# Variants of an antibody against a Rouxiella aceris DUF3757 protein

Target, the DUF3757 domain-containing protein from Rouxiella aceris: MNKTTSFILLTVLLSPAVWAASCPSVTSVQKGCDEGDCKKISFEDENGKWAGSQSGLISRDINHFLQATRVKMYGGEGINCTYKTQGDGRVNISFLGKEDKLYSFKLSDKWLDQQDDIAICTATSHTHCSFEPKIAE

Starting design, heavy chain (H:) and light chain (L:), each numbered sequentially: VH: QVKLVESGGGVVQPGRSLRLSCEASGFTFSDSHMHWVRQAPGKGLEWVAVIYKDGNTIYYADSVKGRFTISRDNSKNTVFMQMDSLRAEDTAVYYCHRDTPTVLKLISYWGQGTLVTVSS VL: DIQMTQSPSTLSASVGDRVTITCRASQFIFDKVAWYQQKPGKAPKLLIYKADNLESGVPSRFSGSGSETHFTLTISSLQPDDVATYYCQEYFSNRLTFGQGTKVEIK

Computed backbone of the complex, before any changes:
Amino acid sequence: MNKTTSFILLTVLLSPAVWAASCPSVTSVQKGCDEGDCKKISFEDENGKWAGSQSGLISRDINHFLQATRVKMYGGEGINCTYKTQGDGRVNISFLGKEDKLYSFKLSDKWLDQQDDIAICTATSHTHCSFEPKIAE
Amino acid sequence: QVKLVESGGGVVQPGRSLRLSCEASGFTFSDSHMHWVRQAPGKGLEWVAVIYKDGNTIYYADSVKGRFTISRDNSKNTVFMQMDSLRAEDTAVYYCHRDTPTVLKLISYWGQGTLVTVSS
Amino acid sequence: DIQMTQSPSTLSASVGDRVTITCRASQFIFDKVAWYQQKPGKAPKLLIYKADNLESGVPSRFSGSGSETHFTLTISSLQPDDVATYYCQEYFSNRLTFGQGTKVEIK
């Protein structure tokens, strides 16, 4: 009896494009509140570490995403995500990444360039303002 | 141990040129941004120029722009500053400064400086 | 350009006194502030980075605070070894602007 080896051609499913990063969900930001009054916020998600603080009226209740900002600075670039809290309260969260290094960012076409090396993305959904982090050279 | 050694300072007349050198050791020079910072006698610190580790991203203080040129040679672990059209107000101690920020830290080291005196 | 306005320009205090030096940025710079100590004839020495992080080997009587535009350096109990000139520096922009300096003296 002949041995017949049957190969099933495994179709390589191309994975979706590498996930672009985006600003964290309100839920993630809320979980990052310090034990006190949430003046300081820090947490880690699948894209790395995030940290920031509140300005204006301090509140533990974070309402919704407002905008993302890319700023060119010394040694690299920064991404800042802004959320509304109560009254004039704002949370500003900066991307720190997976390594203790500075980053540059490839921005999706949803971002609008501004003067002074700033780009802004305003949206109701935090996932609208996507970007791809790269370690700065 | 990190070491930064400046050289090339001296006394020159206004309108002349000098070239400063800073030799580095004890760290990975090619991973560091390098600066020149100056201090006139009895005055505060003044940032002068930066060259990024890529060798291509360069910034100057307005007071020296167009007259001074920063450069680097990673194979020699050396940063340079060519100073042309020198003026009396350029009289200072010039420090070579390693300044490499990360997200969490700032790695900062200074040389001991080299004196440039511009006088007639 | 970012301006760093440092005050006071000169400060006299007694050994053991609490000393506070302030630095105000002309724009929002997050926490990208360093503090340096310089003694006569010496290169500057890093004390504080990222507004409130103490550099290794610096005495714990030194501390930093602030964010955004207003920053302070505090010496909780002034010692004779702390006689020096102190500088704040922004490292947010590509120009690394220094404050004017504060000369600290003992009465």
């Amino acid at each position: 009896m002949n041995k017949t080896t049957s190969f099933i051609l495994l179709t390589v499913l191309l994975s979706p494009a590498v996930w672009a990063a985006s600003c964290p969900s309100v839920t993630s930001v809320q979980k990052g509140c310090d034990e006190g009054d949430c003046k300081k916020i820090s947490f880690e998600d699948e894209n790395g570490k995030w940290a920031g603080s509140q300005s204006g009226l301090i509140s533990r209740d974070i309402n919704h995403f407002l905008q993302a900002t890319r700023v060119k600075m010394y040694g690299g670039e920064g991404i800042n995500c802004t959320y509304k809290t109560q009254g004039d309260g704002r949370v500003n969260i900066s991307f720190l990444g997976k390594e203790d290094k500075l980053y540059s960012f490839k921005l999706s076409d949803k971002w609008l360039d501004q003067q002074d090396d700033i780009a802004i993305c305003t949206a109701t959904s935090h996932t609208h303002c996507s970007f791809e982090p790269k370690i700065a050279e | 141990q990190v070491k930064l050694v400046e050289s090339g300072g001296g006394v020159v007349q206004p309108g002349r040129s000098l070239r400063l050198s800073c030799e580095a050791s004890g760290f990975t020079f090619s991973d560091s941004h390098m600066h020149w910072v100056r201090q006139a006698p009895g005055k505060g610190l003044e940032w002068v120029a930066v060259i990024y580790k890529d060798g291509n991203t360069i910034y100057y203080a307005d007071s020296v722009k167009g007259r001074f040129t920063i450069s680097r040679d990673n194979s020699k672990n050396t940063v340079f500053m060519q100073m042309d059209s020198l003026r009396a107000e350029d009289t200072a101690v010039y420090y070579c400064h390693r300044d490499t920020p990360t997200v969490l830290k700032l790695i900062s080291y200074w040389g001991q400086g080299t004196l440039v005196t511009v006088s007639s | 350009d970012i301006q760093m306005t440092q005050s006071p320009s000169t400060l006299s205090a007694s050994v053991g006194d609490r000393v506070t030096i302030t630095c105000r940025a002309s724009q929002f710079i997050f926490d990208k502030v360093a503090w340096y100590q310089q003694k006569p004839g010496k290169a500057p020495k890093l004390l504080i980075y990222k507004a409130d992080n103490l550099e290794s080997g610096v005495p714990s009587r030194f501390s930093g605070s602030g964010s955004e535009t207003h920053f302070t350096l505090t010496i909780s109990s002034l010692q004779p070894d702390d006689v020096a000139t102190y500088y704040c520096q922004e490292y947010f922009s590509n120009r690394l602007t220094f404050g004017q300096g504060t000369k600290v003296e003992i009465k």

Every structure and every binding effect described here is computed, not measured.

## Heavy chain, start of the third loop

What happens when H:D99, near the start of the heavy chain's third loop, becomes glutamine (H:D99Q)?

Prediction: a predicted gain, and H:D99Q becomes the reference. The backbone of residue 99 hydrogen-bonds to target Y74 both before and after, so that contact does not explain the change. Elsewhere, H:V103 gains packing on target D100 and a backbone pairing with K101, and L:F30 gains packing on N80. One inference is that losing a negative charge helps, because target E99 and D100 are also acidic.

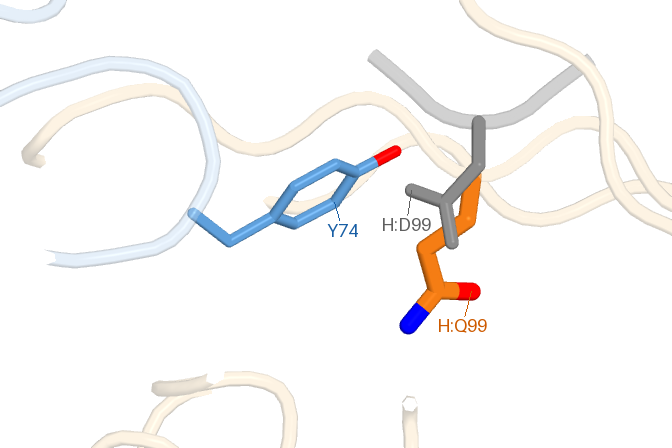
Close-up of H:D99Q with target residue Y74; the old side chain is gray, the new one orange and the target blue. In every panel, a dashed line is a polar contact in that particular model; a bond that most other predictions lack is treated as absent in the text.

## Light chain, second and third loops

What happens when L:D52, in the light chain's second loop, becomes tyrosine (L:D52Y)?

Prediction: this variant is much less likely to bind, by the model, and the reference stays as it was. In the reference, L:D52 forms a salt bridge with target K40. The model cannot place the new tyrosine with confidence, so its contacts cannot be read. Tyrosine is uncharged, and the likely cost is the lost attraction to the lysine.

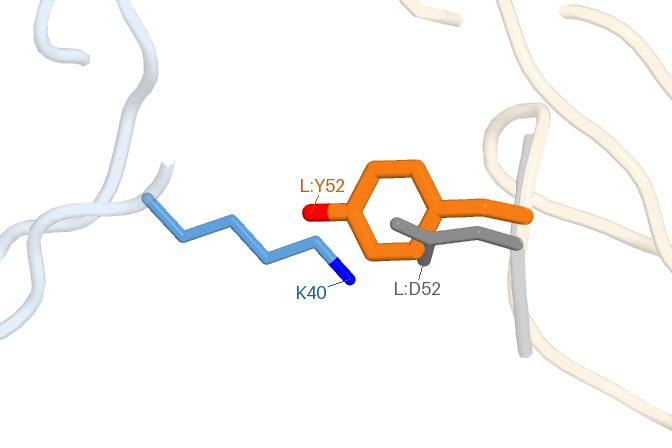
Close-up of L:D52Y with target residue K40.

What happens when L:N94, in the light chain's third loop, becomes glutamine (L:N94Q), keeping the amide but adding length?

Prediction: a large predicted loss, so the reference is unchanged. L:N94 makes only marginal contact with target Y74 and G75, and glutamine keeps only a slight touch on Y74. Away from the mutation, H:T102 loses its packing on K101 and H:V103 its backbone pairing with the same residue. These small local changes do not fully explain so large a drop; perhaps the longer side chain fits poorly here.

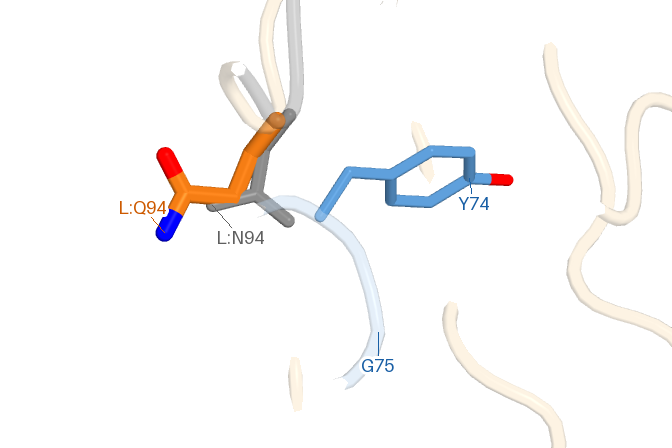
Close-up of L:N94Q with target residues Y74 and G75.

What happens when L:L96, further along the same loop, becomes tyrosine (L:L96Y)?

Prediction: computed binding goes down sharply, and the reference is kept. Leucine packs against target Y74, while the tyrosine holds no lasting contact with the target. The heavy chain's third loop also loses packing on D100 and K101, along with a backbone pairing to K101. A plausible reason is size: the bulkier ring may not fit where leucine did.

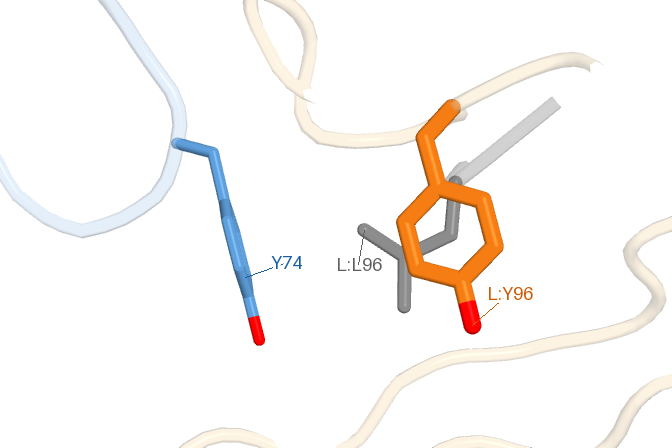
Close-up of L:L96Y with target residue Y74.

What happens when L:D52 becomes arginine (L:D52R), turning a negative side chain into a positive one?

Prediction: this variant ranks far lower, and the reference does not change. The salt bridge between L:D52 and target K40 disappears, and arginine settles into no stable contact of its own. The heavy third loop loses the same contacts with D100 and K101 as in L:L96Y. Here the chemistry is simple: arginine and lysine are both positive, so repulsion probably replaces attraction.

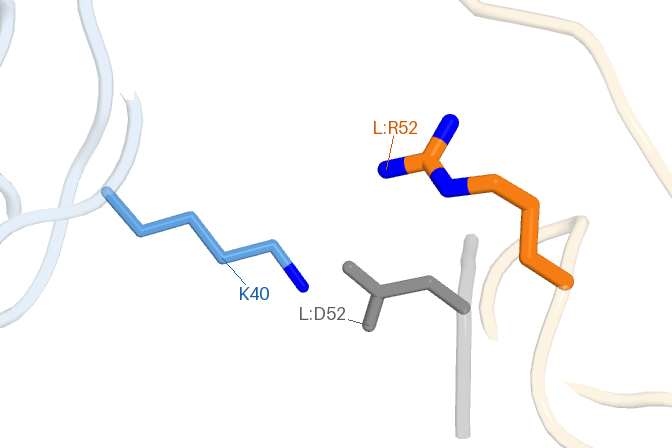
Close-up of L:D52R with target residue K40.

## Heavy chain, second and third loops

What happens when H:Y52, in the heavy chain's second loop, becomes valine (H:Y52V)?

Prediction: a large predicted loss, with the reference left in place. H:Y52 does two jobs: it packs on target Y74, and its side chain hydrogen-bonds to the backbone of G75. The model gives valine no trustworthy position, so no replacement contacts can be described. Valine has neither an aromatic ring nor a hydroxyl, which probably leaves both jobs undone.

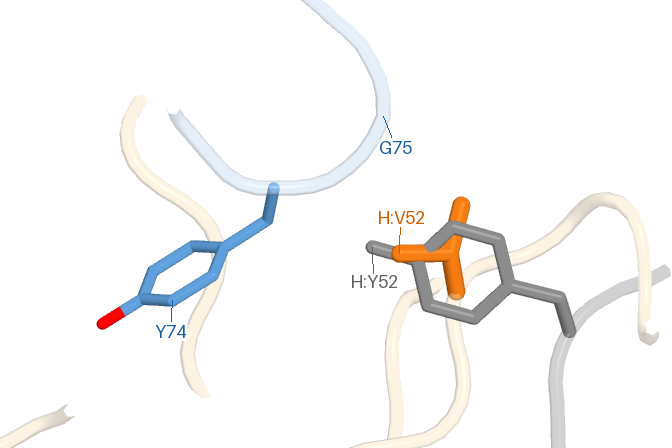
Close-up of H:Y52V with target residues Y74 and G75.

What happens when two neighbours in the heavy third loop change together, H:V103T + H:L104M?

Prediction: the pair is more likely to bind, by the model, and it becomes the reference. H:V103 packs on target L96, D100, K101, L102 and Y103. H:T103 keeps only L96 and Y103 from that list and loses a backbone hydrogen bond to D100, but its side chain now hydrogen-bonds to the backbone of L96. H:M104 keeps its predecessor's contacts with D100 and adds packing on K49 and L96. In the light chain, L:S67 gains a hydrogen bond to S53. The new polar contact and the longer methionine may both help, but the two mutations came together and their shares cannot be separated.

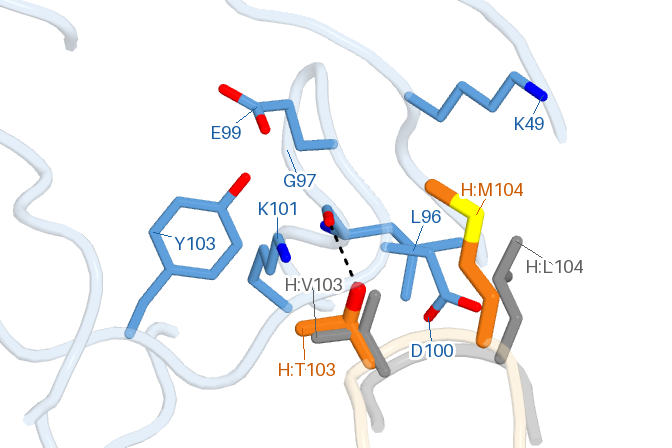
Close-up of H:V103T + H:L104M with target residues K49, L96, G97, E99, D100, K101 and Y103.

What happens when H:P101, earlier in that loop, becomes leucine (H:P101L)?

Prediction: computed binding falls a long way, and the reference stands. H:P101 packs on target Y74. Leucine is also hydrophobic, yet the model cannot settle where it goes, so the new contacts are unknown. Since hydrophobic character is kept, the inference is that proline's rigidity matters to the loop's shape.

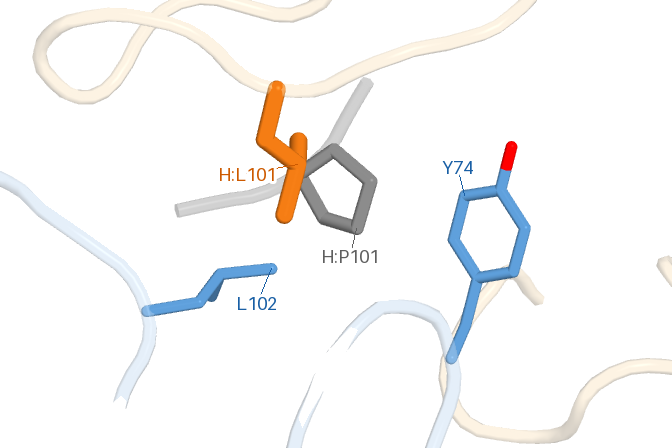
Close-up of H:P101L with target residues Y74 and L102.

What happens when H:Y52 becomes serine (H:Y52S), which has a hydroxyl but no ring?

Prediction: this variant ranks far below the reference, which is retained. The tyrosine's packing on target Y74 and its side-chain hydrogen bond to the backbone of G75 both vanish, and serine finds no steady partner on the target. A hydroxyl alone seems insufficient, probably because serine is too small to replace the ring.

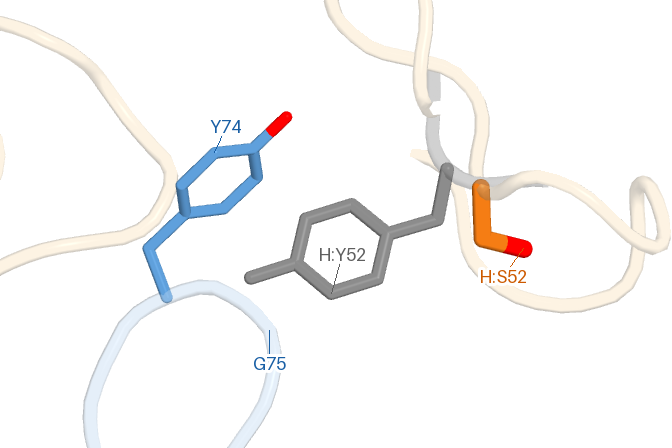
Close-up of H:Y52S with target residues Y74 and G75.

## Light chain, the third loop again

What happens when L:F92, in the light third loop, becomes valine (L:F92V)?

Prediction: a large predicted loss, and the reference carries on unchanged. L:F92 packs on target V71 and M73 and pairs backbone to backbone with Y74. Valine keeps the pairing and M73 but loses V71. Further away, the L:D52 salt bridge to K40 goes, as do the hydrogen bonds from L:S67 to S53 and L:E68 to S55, while L:F28 and L:F30 gain some packing on T69 and G78. Valine is probably too small to fill the phenylalanine's place.

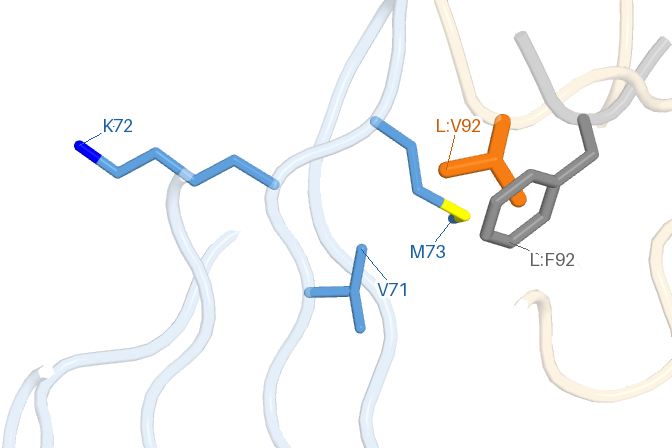
Close-up of L:F92V with target residues V71, K72 and M73.

What happens when that phenylalanine and its neighbour both become leucine, L:Y91L + L:F92L?

Prediction: the double variant is far less likely to bind, by the model, so the reference remains. L:Y91 makes only slight contact with target Y74, and leucine makes none that lasts. At position 92, leucine keeps packing on V71 but loses M73 and the backbone pairing with Y74. Hydrogen bonds from H:K53 to the backbone of E137 and from L:S67 to S53 are also lost, against small packing gains at L:F30 and L:D52. Losing two aromatic rings is a reasonable suspect, though the blame cannot be divided between them.

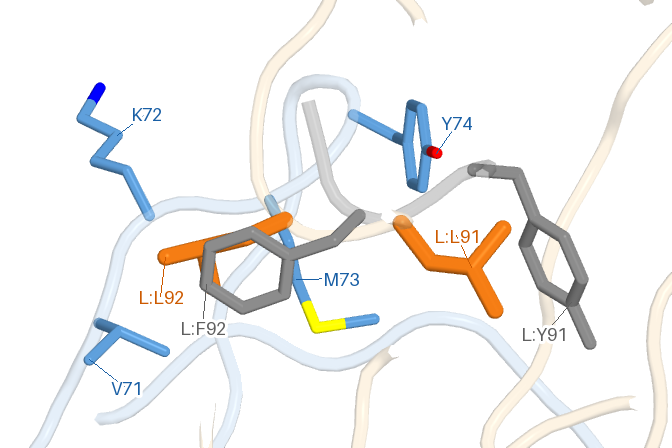
Close-up of L:Y91L + L:F92L with target residues V71, K72, M73 and Y74.

## Heavy third loop and light second loop

What happens when H:T103, in the heavy third loop, becomes isoleucine (H:T103I)?

Prediction: computed binding goes down steeply, and the reference keeps its threonine. Isoleucine still packs on target L96 and Y103 and adds L102, and its backbone gains a hydrogen bond to D100. It loses the side-chain hydrogen bond to the backbone of L96 and the backbone pairing with K101. H:M104 also loses its packing on K49 and L96. Isoleucine cannot make a side-chain hydrogen bond, so the missing hydroxyl is a likely part of the cost.

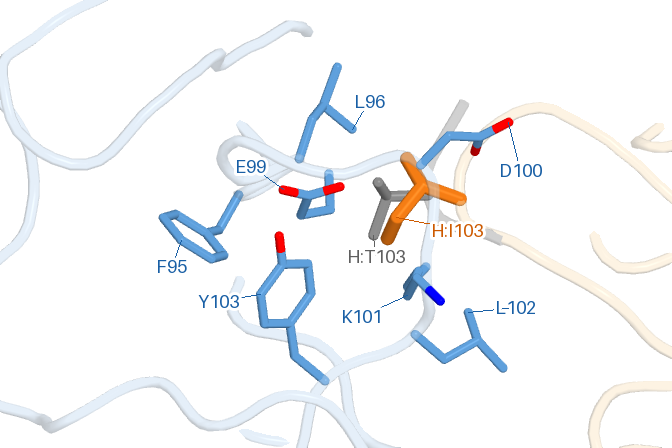
Close-up of H:T103I with target residues L96, F95, E99, D100, K101, L102 and Y103.

What happens when H:T102, next door, becomes leucine (H:T102L)?

Prediction: a predicted gain, and H:T102L joins the reference. Threonine hydrogen-bonds to target D100 and packs on D100 and K101. Leucine gives up the hydrogen bond, keeps the packing and extends it to L102. H:T100 and H:P101 now pack on L102 too, and the backbone of H:T103 hydrogen-bonds to D100. The inference is that a hydrophobic side chain suits the target's exposed leucine.

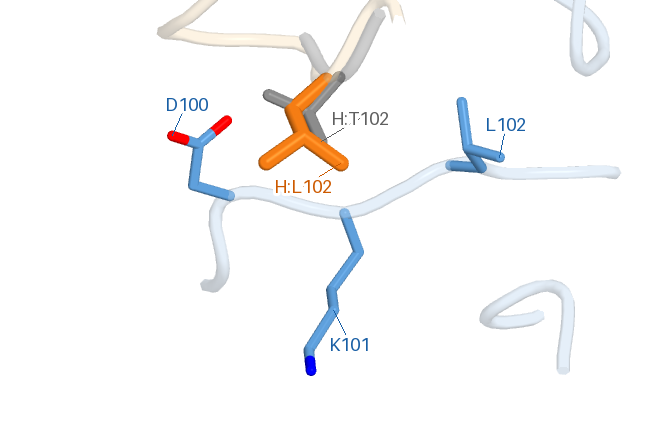
Close-up of H:T102L with target residues D100, K101 and L102.

What happens when L:N53, beside L:D52 in the light second loop, becomes serine (L:N53S)?

Prediction: computed binding is about level, so the reference is not replaced. Neither asparagine nor serine makes steady contact with the target. A swap between two small polar residues that touch nothing would be expected to matter little.

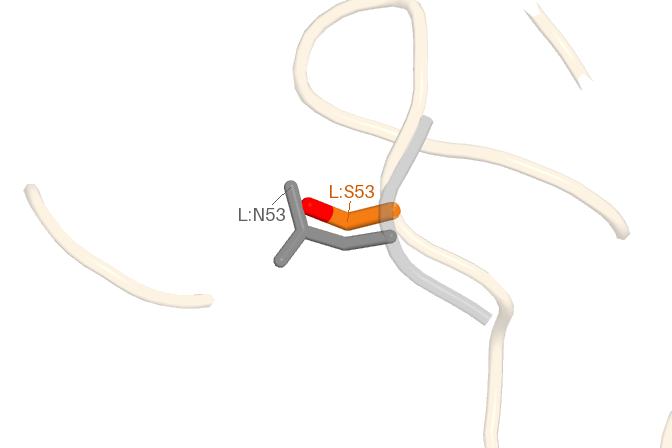
Close-up of L:N53S, with no target residue close enough to be drawn.

## The whole interface

The overall best is the reference carrying H:D99Q + H:T102L + H:V103T + H:L104M, a large predicted gain over the starting design.

Final design: VH: QVKLVESGGGVVQPGRSLRLSCEASGFTFSDSHMHWVRQAPGKGLEWVAVIYKDGNTIYYADSVKGRFTISRDNSKNTVFMQMDSLRAEDTAVYYCHRQTPLTMKLISYWGQGTLVTVSS VL: DIQMTQSPSTLSASVGDRVTITCRASQFIFDKVAWYQQKPGKAPKLLIYKADNLESGVPSRFSGSGSETHFTLTISSLQPDDVATYYCQEYFSNRLTFGQGTKVEIK

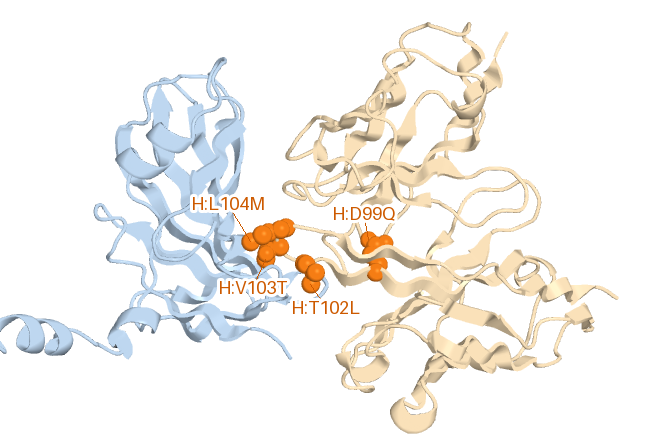
The whole final complex, target pale blue and binder pale orange, with the side chains that differ from the start as orange spheres.

What does this target want from a binder? The predictions favor surrounding target Y74. H:Y52 should stay tyrosine, since neither valine nor serine replaces it. H:P101 and L:L96 should also stay, as should L:N94, although its contacts are slight. L:F92 should remain aromatic: valine alone is costly, and leucine fails alongside a second mutation.

At target K40, the predictions favor a negative side chain at L:52. Neutral tyrosine and positive arginine both do badly there.

Along target residues 96 to 103, they favor leucine at H:102, facing L102, and threonine at H:103, where isoleucine loses the side-chain hydrogen bond. Methionine at H:104 looks useful, but it was tested only together with H:V103T. Glutamine is preferred to aspartate at H:99, for reasons the contacts leave open. L:N53 appears free to vary, at least to serine.

What to avoid, then, is losing the acid opposite K40, shrinking the aromatic residues at H:52 and L:92, or putting a bulky ring at L:96.